User: The target is a protein described as "putative small protein", or possibly one domain of it: MDINRNLSKEPESLFYYQPGDLVILKHAELNSPIMLVQEKVTRQFKQGGKICDMFKGMKCIWFDKNNVLQEAIFSTKDLQLYK

The starting binder is a nanobody: QVQLQESGGGLVAAGGSLRLSCAASGNISRILQTGWYRQAPGKERELVASIAIDGRINYADSVKGRFTISRDNAKNTVYLAMASLKPEDTAVYYCAAYAVPLDPSGRLIGGLRQYWGQGTQVTVSS

Structure prediction before any mutation:
Amino acid sequence: MDINRNLSKEPESLFYYQPGDLVILKHAELNSPIMLVQEKVTRQFKQGGKICDMFKGMKCIWFDKNNVLQEAIFSTKDLQLYK
Amino acid sequence: QVQLQESGGGLVAAGGSLRLSCAASGNISRILQTGWYRQAPGKERELVASIAIDGRINYADSVKGRFTISRDNAKNTVYLAMASLKPEDTAVYYCAAYAVPLDPSGRLIGGLRQYWGQGTQVTVSS
């Protein structure tokens, strides 16, 4: 796959969930917790003297089956909306 | 602002029933968990029942089989149906909810918070 495009200009909304969305894990069958998307996570780099952001994932929070609060960062490809 | 409003408390004879309601309003995310707590005079506040966003329910042993927690997502309201009430159930009942506050544009601000209602008195006479 050729990515000679300027990655710093890639649309931020592509494959993103919005803060406040409810999501589940695509591949966790019926055992996925229902999670709240809190924020997108980016990592900053300098490229050509400019600060650029690289998307790293969506920070989600949920209560696990033992009622313990959990948080983790998930790639958007691993998530789907819970209605 | 964020408000939890309890209702449905009152005076009831032993063996009777009440249904408490907790309606949530204000700029908050979806609620991840709602719980009912109670505090009798001179005692610490204790969890009575909780319902998580995924539908998981927990009850204190002292109320199992007598109390039922339920949720109406359309009304953003959680209920506690209390049956076979005993004098020892006398307490102020509070609802509490875990959510993230929103700004007016709907953006999450800050981290997860627990919000409390004002409480509603339940008195069970012998």
């Amino acid at each position: 796959m050729d990515i000679n495009r300027n990655l710093s200009k890639e649309p931020e909304s592509l494959f993103y969930y919005q803060p406040g969305d409810l999501v589940i894990l695509k591949h966790a069958e019926l055992n996925s917790p229902i999670m709240l998307v809190q924020e997108k996570v980016t990592r900053q780099f300098k490229q050509g003297g400019k600060i650029c952001d690289m998307f790293k994932g969506m920070k989600c929070i949920w209560f696990d089956k033992n009622n313990v609060l959990q948080e983790a960062i998930f790639s958007t490809k691993d998530l789907q909306l819970y209605k | 602002q964020v408000q939890l409003q309890e209702s449905g408390g009152g005076l009831v004879a032993a063996g009777g029933s009440l249904r408490l309601s907790c309606a949530a309003s204000g700029n908050i995310s979806r609620i991840l968990q709602t719980g009912w707590y109670r505090q009798a005079p001179g005692k610490e506040r204790e969890l009575v029942a909780s319902i998580a966003i995924d539908g998981r329910i927990n009850y204190a042993d002292s109320v199992k089989g007598r109390f039922t927690i339920s949720r109406d997502n359309a009304k953003n309201t959680v209920y506690l149906a209390m049956a076979s009430l005993k004098p020892e159930d006398t307490a102020v009942y509070y609802c509490a909810a875990y959510a993230v506050p929103l700004d007016p544009s709907g953006r999450l601000i800050g981290g997860l918070r627990q919000y409390w209602g004002q409480g509603t008195q339940v008195t069970v006479s012998s």

Where is the site?

Model: With each chain numbered sequentially, it covers target strand residues Gly20, Leu22, Leu36, Val37, Gln38, Ile61, Phe63, Asp64, Asn67 and Leu69, and loop residues Gln18, Pro19, Pro33, Ile34, Lys65 and Asn66. The starting binder has no reliable placement on the target. All structures and outcomes here are computed, not measured.

User: Would the binder bind better or worse after isoleucine 53 to aspartate, valine 100 to methionine and leucine 108 to tyrosine?

Model: Worse, the predictions suggest. These edits add charge to CDR2 and bulk to CDR3, but neither version docks reliably, so contacts cannot say why.

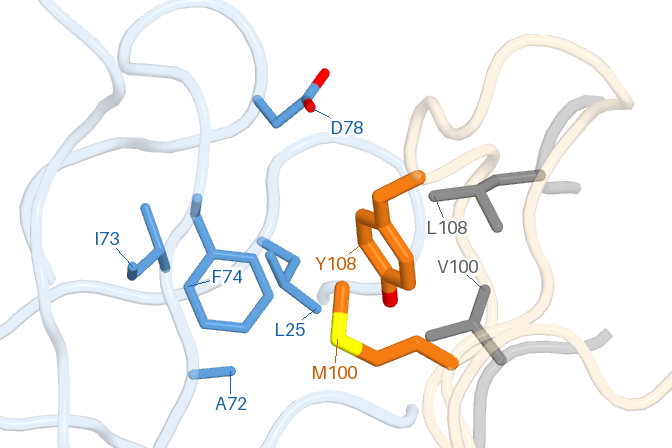
Leucine 108 to tyrosine and valine 100 to methionine near target Ile73 and Phe74, with the old binder overlaid on the new pose (old side chains gray, new orange, target blue). In every panel, a dashed line is a polar contact in that particular model; the text goes by what most predictions agree on, which may be fewer bonds.

User: How would serine 50 to glutamate with tyrosine 98 to aspartate change the interaction?

Model: It likely wouldn't. With acids in CDR2 and CDR3, the placement stays uncertain.

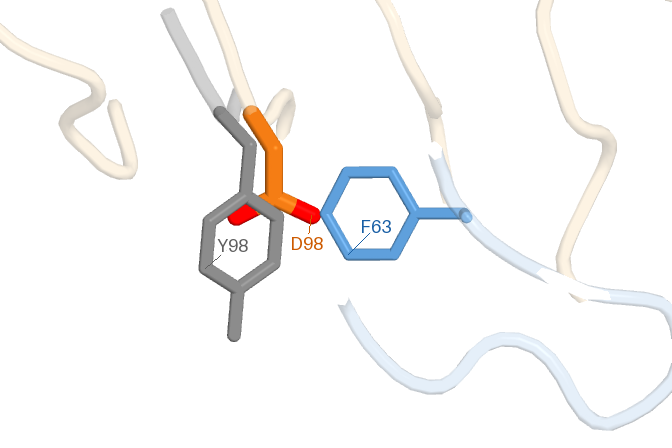
Tyrosine 98 to aspartate near target Phe63.

User: Is binding worse or better with leucine 32 to threonine and tyrosine 98 to phenylalanine?

Model: Worse, as modelled. CDR1 gains a hydroxyl and CDR3 loses one, with no dependable contacts to interpret.

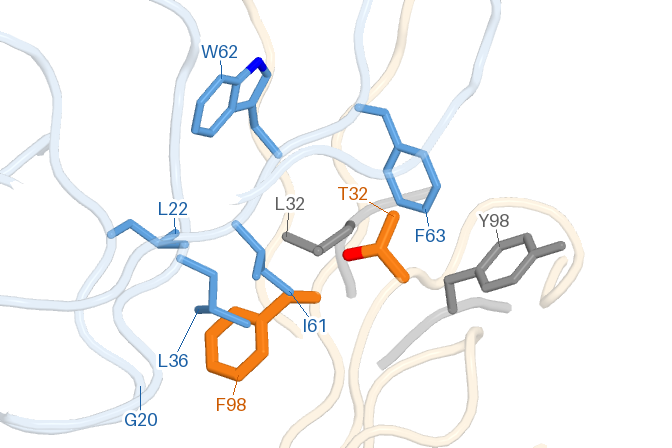
Leucine 32 to threonine and tyrosine 98 to phenylalanine near target Leu36, Ile61 and Phe63.

User: Do arginine 30 to phenylalanine, leucine 32 to isoleucine and isoleucine 53 to methionine give better affinity than the running best has?

Model: No, poorer predicted affinity. A greasier CDR1 and a more flexible CDR2 side chain leave the docking unsettled.

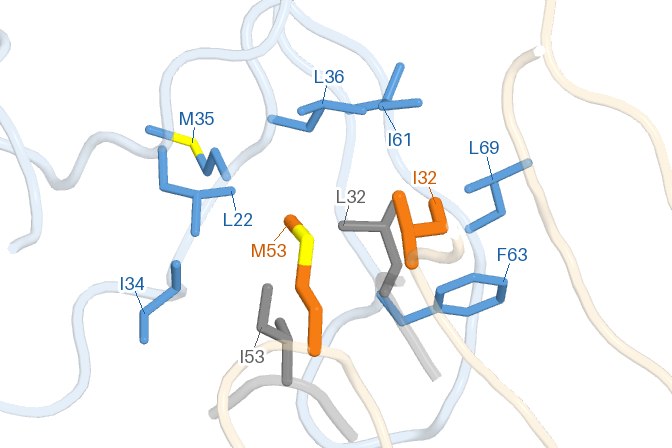
Leucine 32 to isoleucine and isoleucine 53 to methionine near target Leu22, Ile34 and Leu36.

User: Can leucine 32 to threonine alone out-bind the running best?

Model: No, it is predicted to fall short. The position may prefer a larger nonpolar side chain, though the pose remains doubtful.

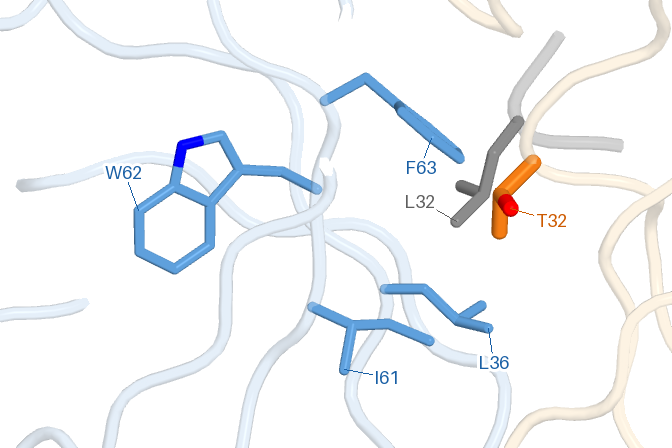
Leucine 32 to threonine near target Leu36, Ile61 and Phe63.

User: Are isoleucine 53 to leucine, tyrosine 98 to glutamate and leucine 112 to glutamine bad news for binding?

Model: Yes, bad news in the predictions. CDR3 becomes more polar, but no trustworthy interface explains the loss. The starting binder remains the running best.

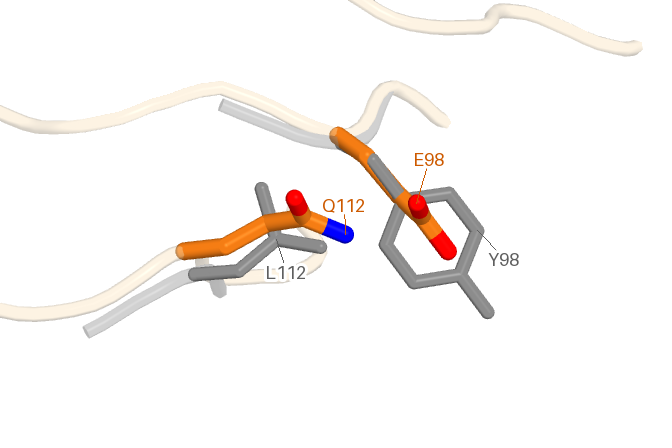
Leucine 112 to glutamine and tyrosine 98 to glutamate, with the old binder overlaid on the new pose.

User: Would it bind better or worse after glutamine 33 to asparagine, alanine 52 to leucine and arginine 113 to lysine?

Model: Far better, by prediction, and a definite pose emerges. Binder Asn33 in CDR1 and Leu52 in CDR2 both rest against target Phe63, and Asn33 hydrogen-bonds to target Asn67. Binder Lys113 makes no lasting contact. Covering the aromatic ring plausibly helps, though no edit is isolated. This candidate becomes the running best.

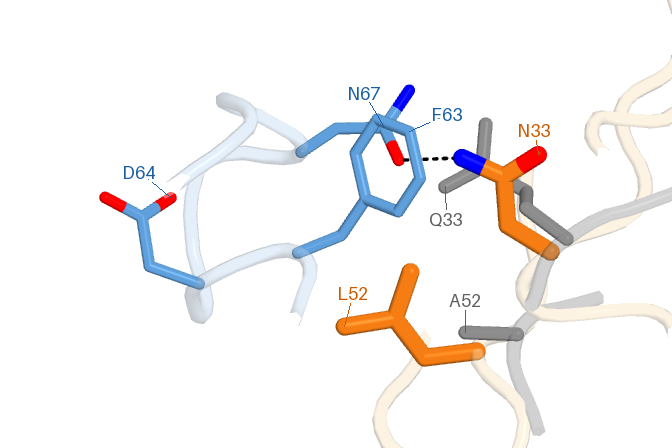
Glutamine 33 to asparagine and alanine 52 to leucine near target Phe63 and Asn67.

User: How would glycine 106 to serine change the interaction?

Model: It is expected to weaken it. The CDR3 glycine grazes target Pro19 and Gly20, whereas serine keeps no regular contact. The loop may need glycine's backbone freedom.

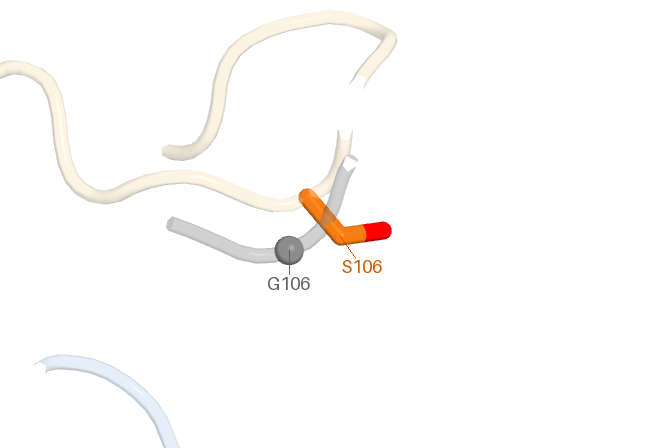
Glycine 106 to serine, with no target residue close enough to draw.

User: Is binding worse or better with isoleucine 53 to phenylalanine, leucine 108 to glutamine and leucine 112 to isoleucine?

Model: Far worse, as computed. Binder position 53 still meets target Leu22 and Ile34. Position 108 trades its backbone hydrogen bond to target Pro19, and its packing against Pro19 and Gln38, for contact and a hydrogen bond with Gly20. Position 112 keeps target Ile61 and Leu69 but loses Phe63, and binder Arg30 leaves target Leu22. Any of these losses could matter.

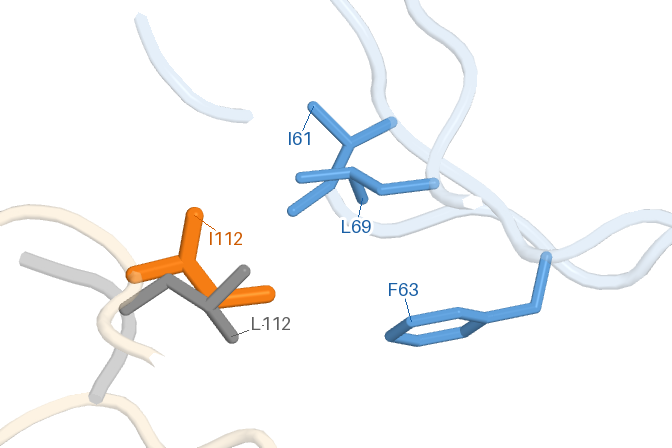
Leucine 112 to isoleucine near target Ile61, Phe63 and Leu69.

User: Do asparagine 33 to leucine, aspartate 54 to glutamate and leucine 112 to phenylalanine improve affinity?

Model: No, predicted affinity is far poorer, and the pose becomes unreliable. The original residues touch target Phe63 and Asn67 (from 33), Ile34 (from 54), and Ile61, Phe63 and Leu69 (from 112). A ring at 112 might crowd that cluster, but the edits cannot be separated.

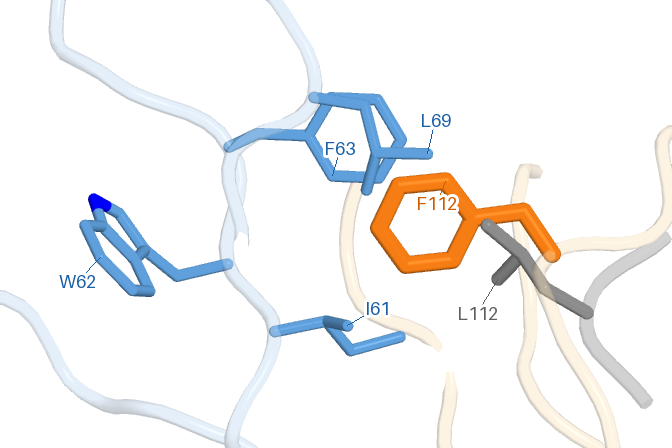
Leucine 112 to phenylalanine, overlaid on the earlier pose, near target Ile61, Phe63 and Leu69.

User: Can leucine 52 to glutamate out-bind the running best?

Model: No, it falls far short in the predictions. Both side chains reach target Phe63, so touching is not enough. A carboxylate there probably gives up water without finding a compensating partner.

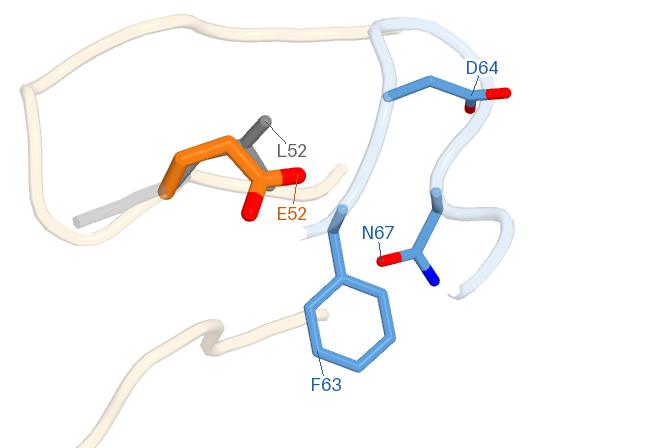
Leucine 52 to glutamate near target Phe63, Asp64 and Asn67.

User: Are asparagine 33 to arginine and leucine 108 to alanine bad news?

Model: Yes, binding is predicted to weaken. Arginine keeps the contacts with target Phe63 and Asn67 and adds a hydrogen bond to Asn67's backbone. Alanine holds target Pro19 but no longer reaches Gln38, and binder Asn58 loses its bond to target Lys65's backbone. Those losses may outweigh the gain.

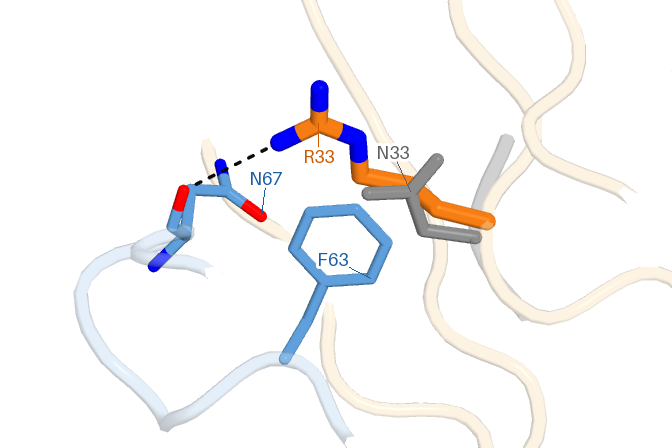
Asparagine 33 to arginine near target Phe63 and Asn67.

User: Would it bind better or worse after glycine 106 to glutamine?

Model: Far worse, as modelled. Glycine's light touch on target Pro19 and Gly20 gives way to uncertain docking altogether. Together with serine, this suggests the loop tolerates a side chain poorly here.

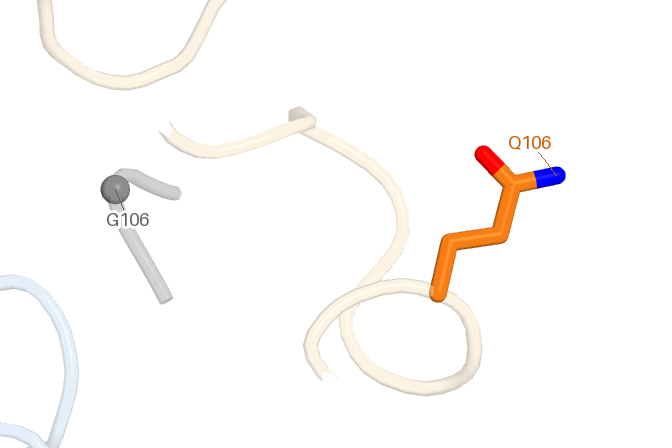
Glycine 106 to glutamine, overlaid on the earlier pose.

User: How would isoleucine 28 to serine change the interaction?

Model: It is predicted to strengthen it. Neither residue consistently touches the target, so contacts don't explain the gain; an effect on CDR1's shape is possible. The edit joins the running best.

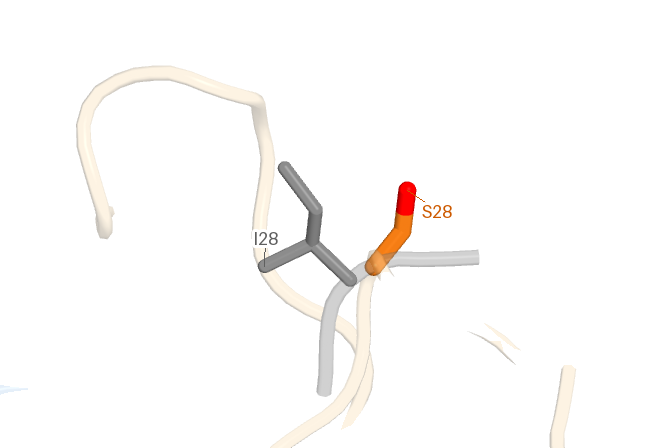
Isoleucine 28 to serine, with no target residue close enough to draw.

User: Is binding worse or better with leucine 102 to isoleucine and arginine 107 to asparagine?

Model: Worse, by prediction. Binder position 102 loses its faint contact with target Gly20. Arginine's hydrogen bond to target Gln18 disappears, and the shorter asparagine only brushes Gln18 and Pro19. Binder Arg30 gains contact with target Leu36, apparently too little to compensate.

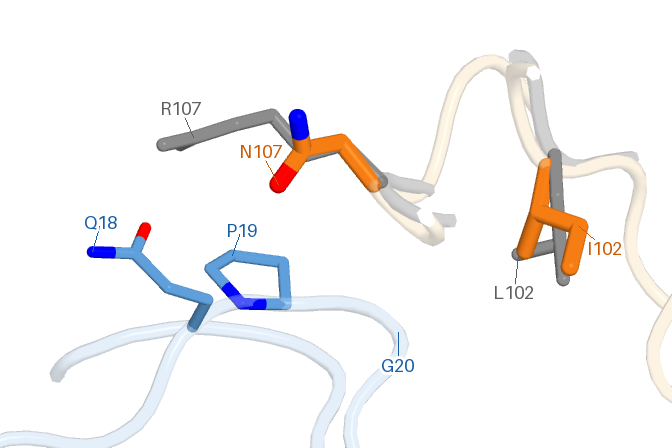
Arginine 107 to asparagine and leucine 102 to isoleucine near target Gln18, Pro19 and Gly20.

User: Do isoleucine 53 to valine, valine 100 to proline and leucine 108 to methionine improve affinity?

Model: No, computed affinity is poorer. The smaller valine keeps target Ile34 but loses Leu22, while proline retains target Leu36. Methionine adds target Gly20 and Leu36 to Pro19 and Gln38, yet the backbone bond to Pro19 goes. Binder Arg56 also loses its bond to target Asn31's backbone. Wider contact seemingly cannot offset these losses.

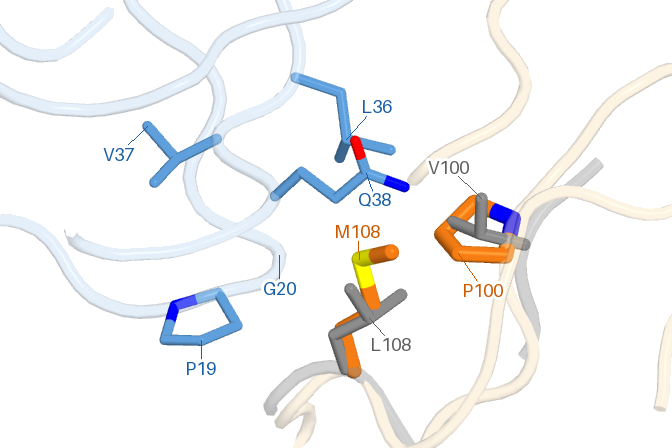
Leucine 108 to methionine and valine 100 to proline near target Pro19, Leu36 and Gln38.

User: Can asparagine 33 to leucine with leucine 52 to isoleucine out-bind the running best?

Model: Yes, it is predicted to. Both positions stay against target Phe63. Binder Leu33 leans on target Asn67 instead of hydrogen-bonding to it, and binder Asn58 picks up a bond to Asn67. The ring may thus gain nonpolar cover while the amide keeps a partner. Leu33 also appears in the candidate with Glu54 and Phe112, so that loss probably reflects its companions. Both edits are carried forward.

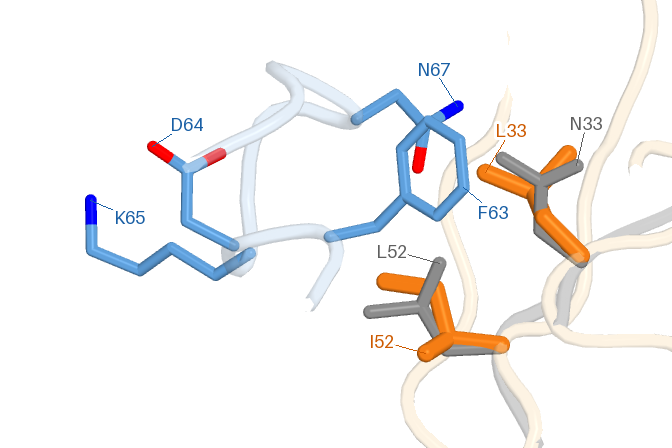
Leucine 52 to isoleucine and asparagine 33 to leucine near target Phe63 and Asn67.

User: Which design is best overall?

Model: That candidate, which differs from the start by Ser28, Leu33, Ile52 and Lys113 and is predicted to bind far better: QVQLQESGGGLVAAGGSLRLSCAASGNSSRILLTGWYRQAPGKERELVASIIIDGRINYADSVKGRFTISRDNAKNTVYLAMASLKPEDTAVYYCAAYAVPLDPSGRLIGGLKQYWGQGTQVTVSS

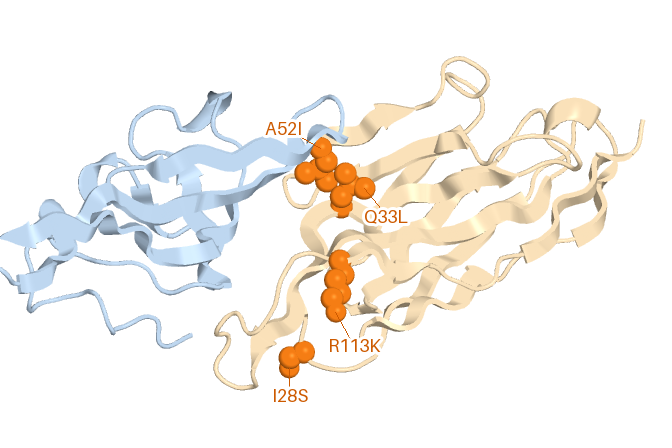
The final complex, with the target pale blue, the binder pale orange and side chains that differ from the start as orange spheres.

User: What does this target want from a binder?

Model: The predictions favor nonpolar cover around target Phe63, supplied by binder Leu32, Leu33, Ile52, Tyr98 and Leu112. Binder Leu32 also reaches target Leu36 and Ile61, and Leu112 reaches Ile61 and Leu69. Alongside, binder Ile53 covers target Leu22 and Ile34, and Val100 meets target Leu36.

They also favor hydrogen-bonding partners around that patch: binder Ser50 and Asn58 for target Asn67, Asn58 for Lys65's backbone, Arg30 for Gly20's backbone and Arg107 for Gln18. Leucine at binder 108 combines packing with a backbone bond to target Pro19. Serine is favored over isoleucine at binder 28, for unclear reasons.

Single edits argue against glutamate at binder 52, serine or glutamine at 106 and, less surely, threonine at 32. Replacing binder Ile53, Arg107, Leu108 or Leu112 also looks unfavorable, though those predictions come only from combined edits.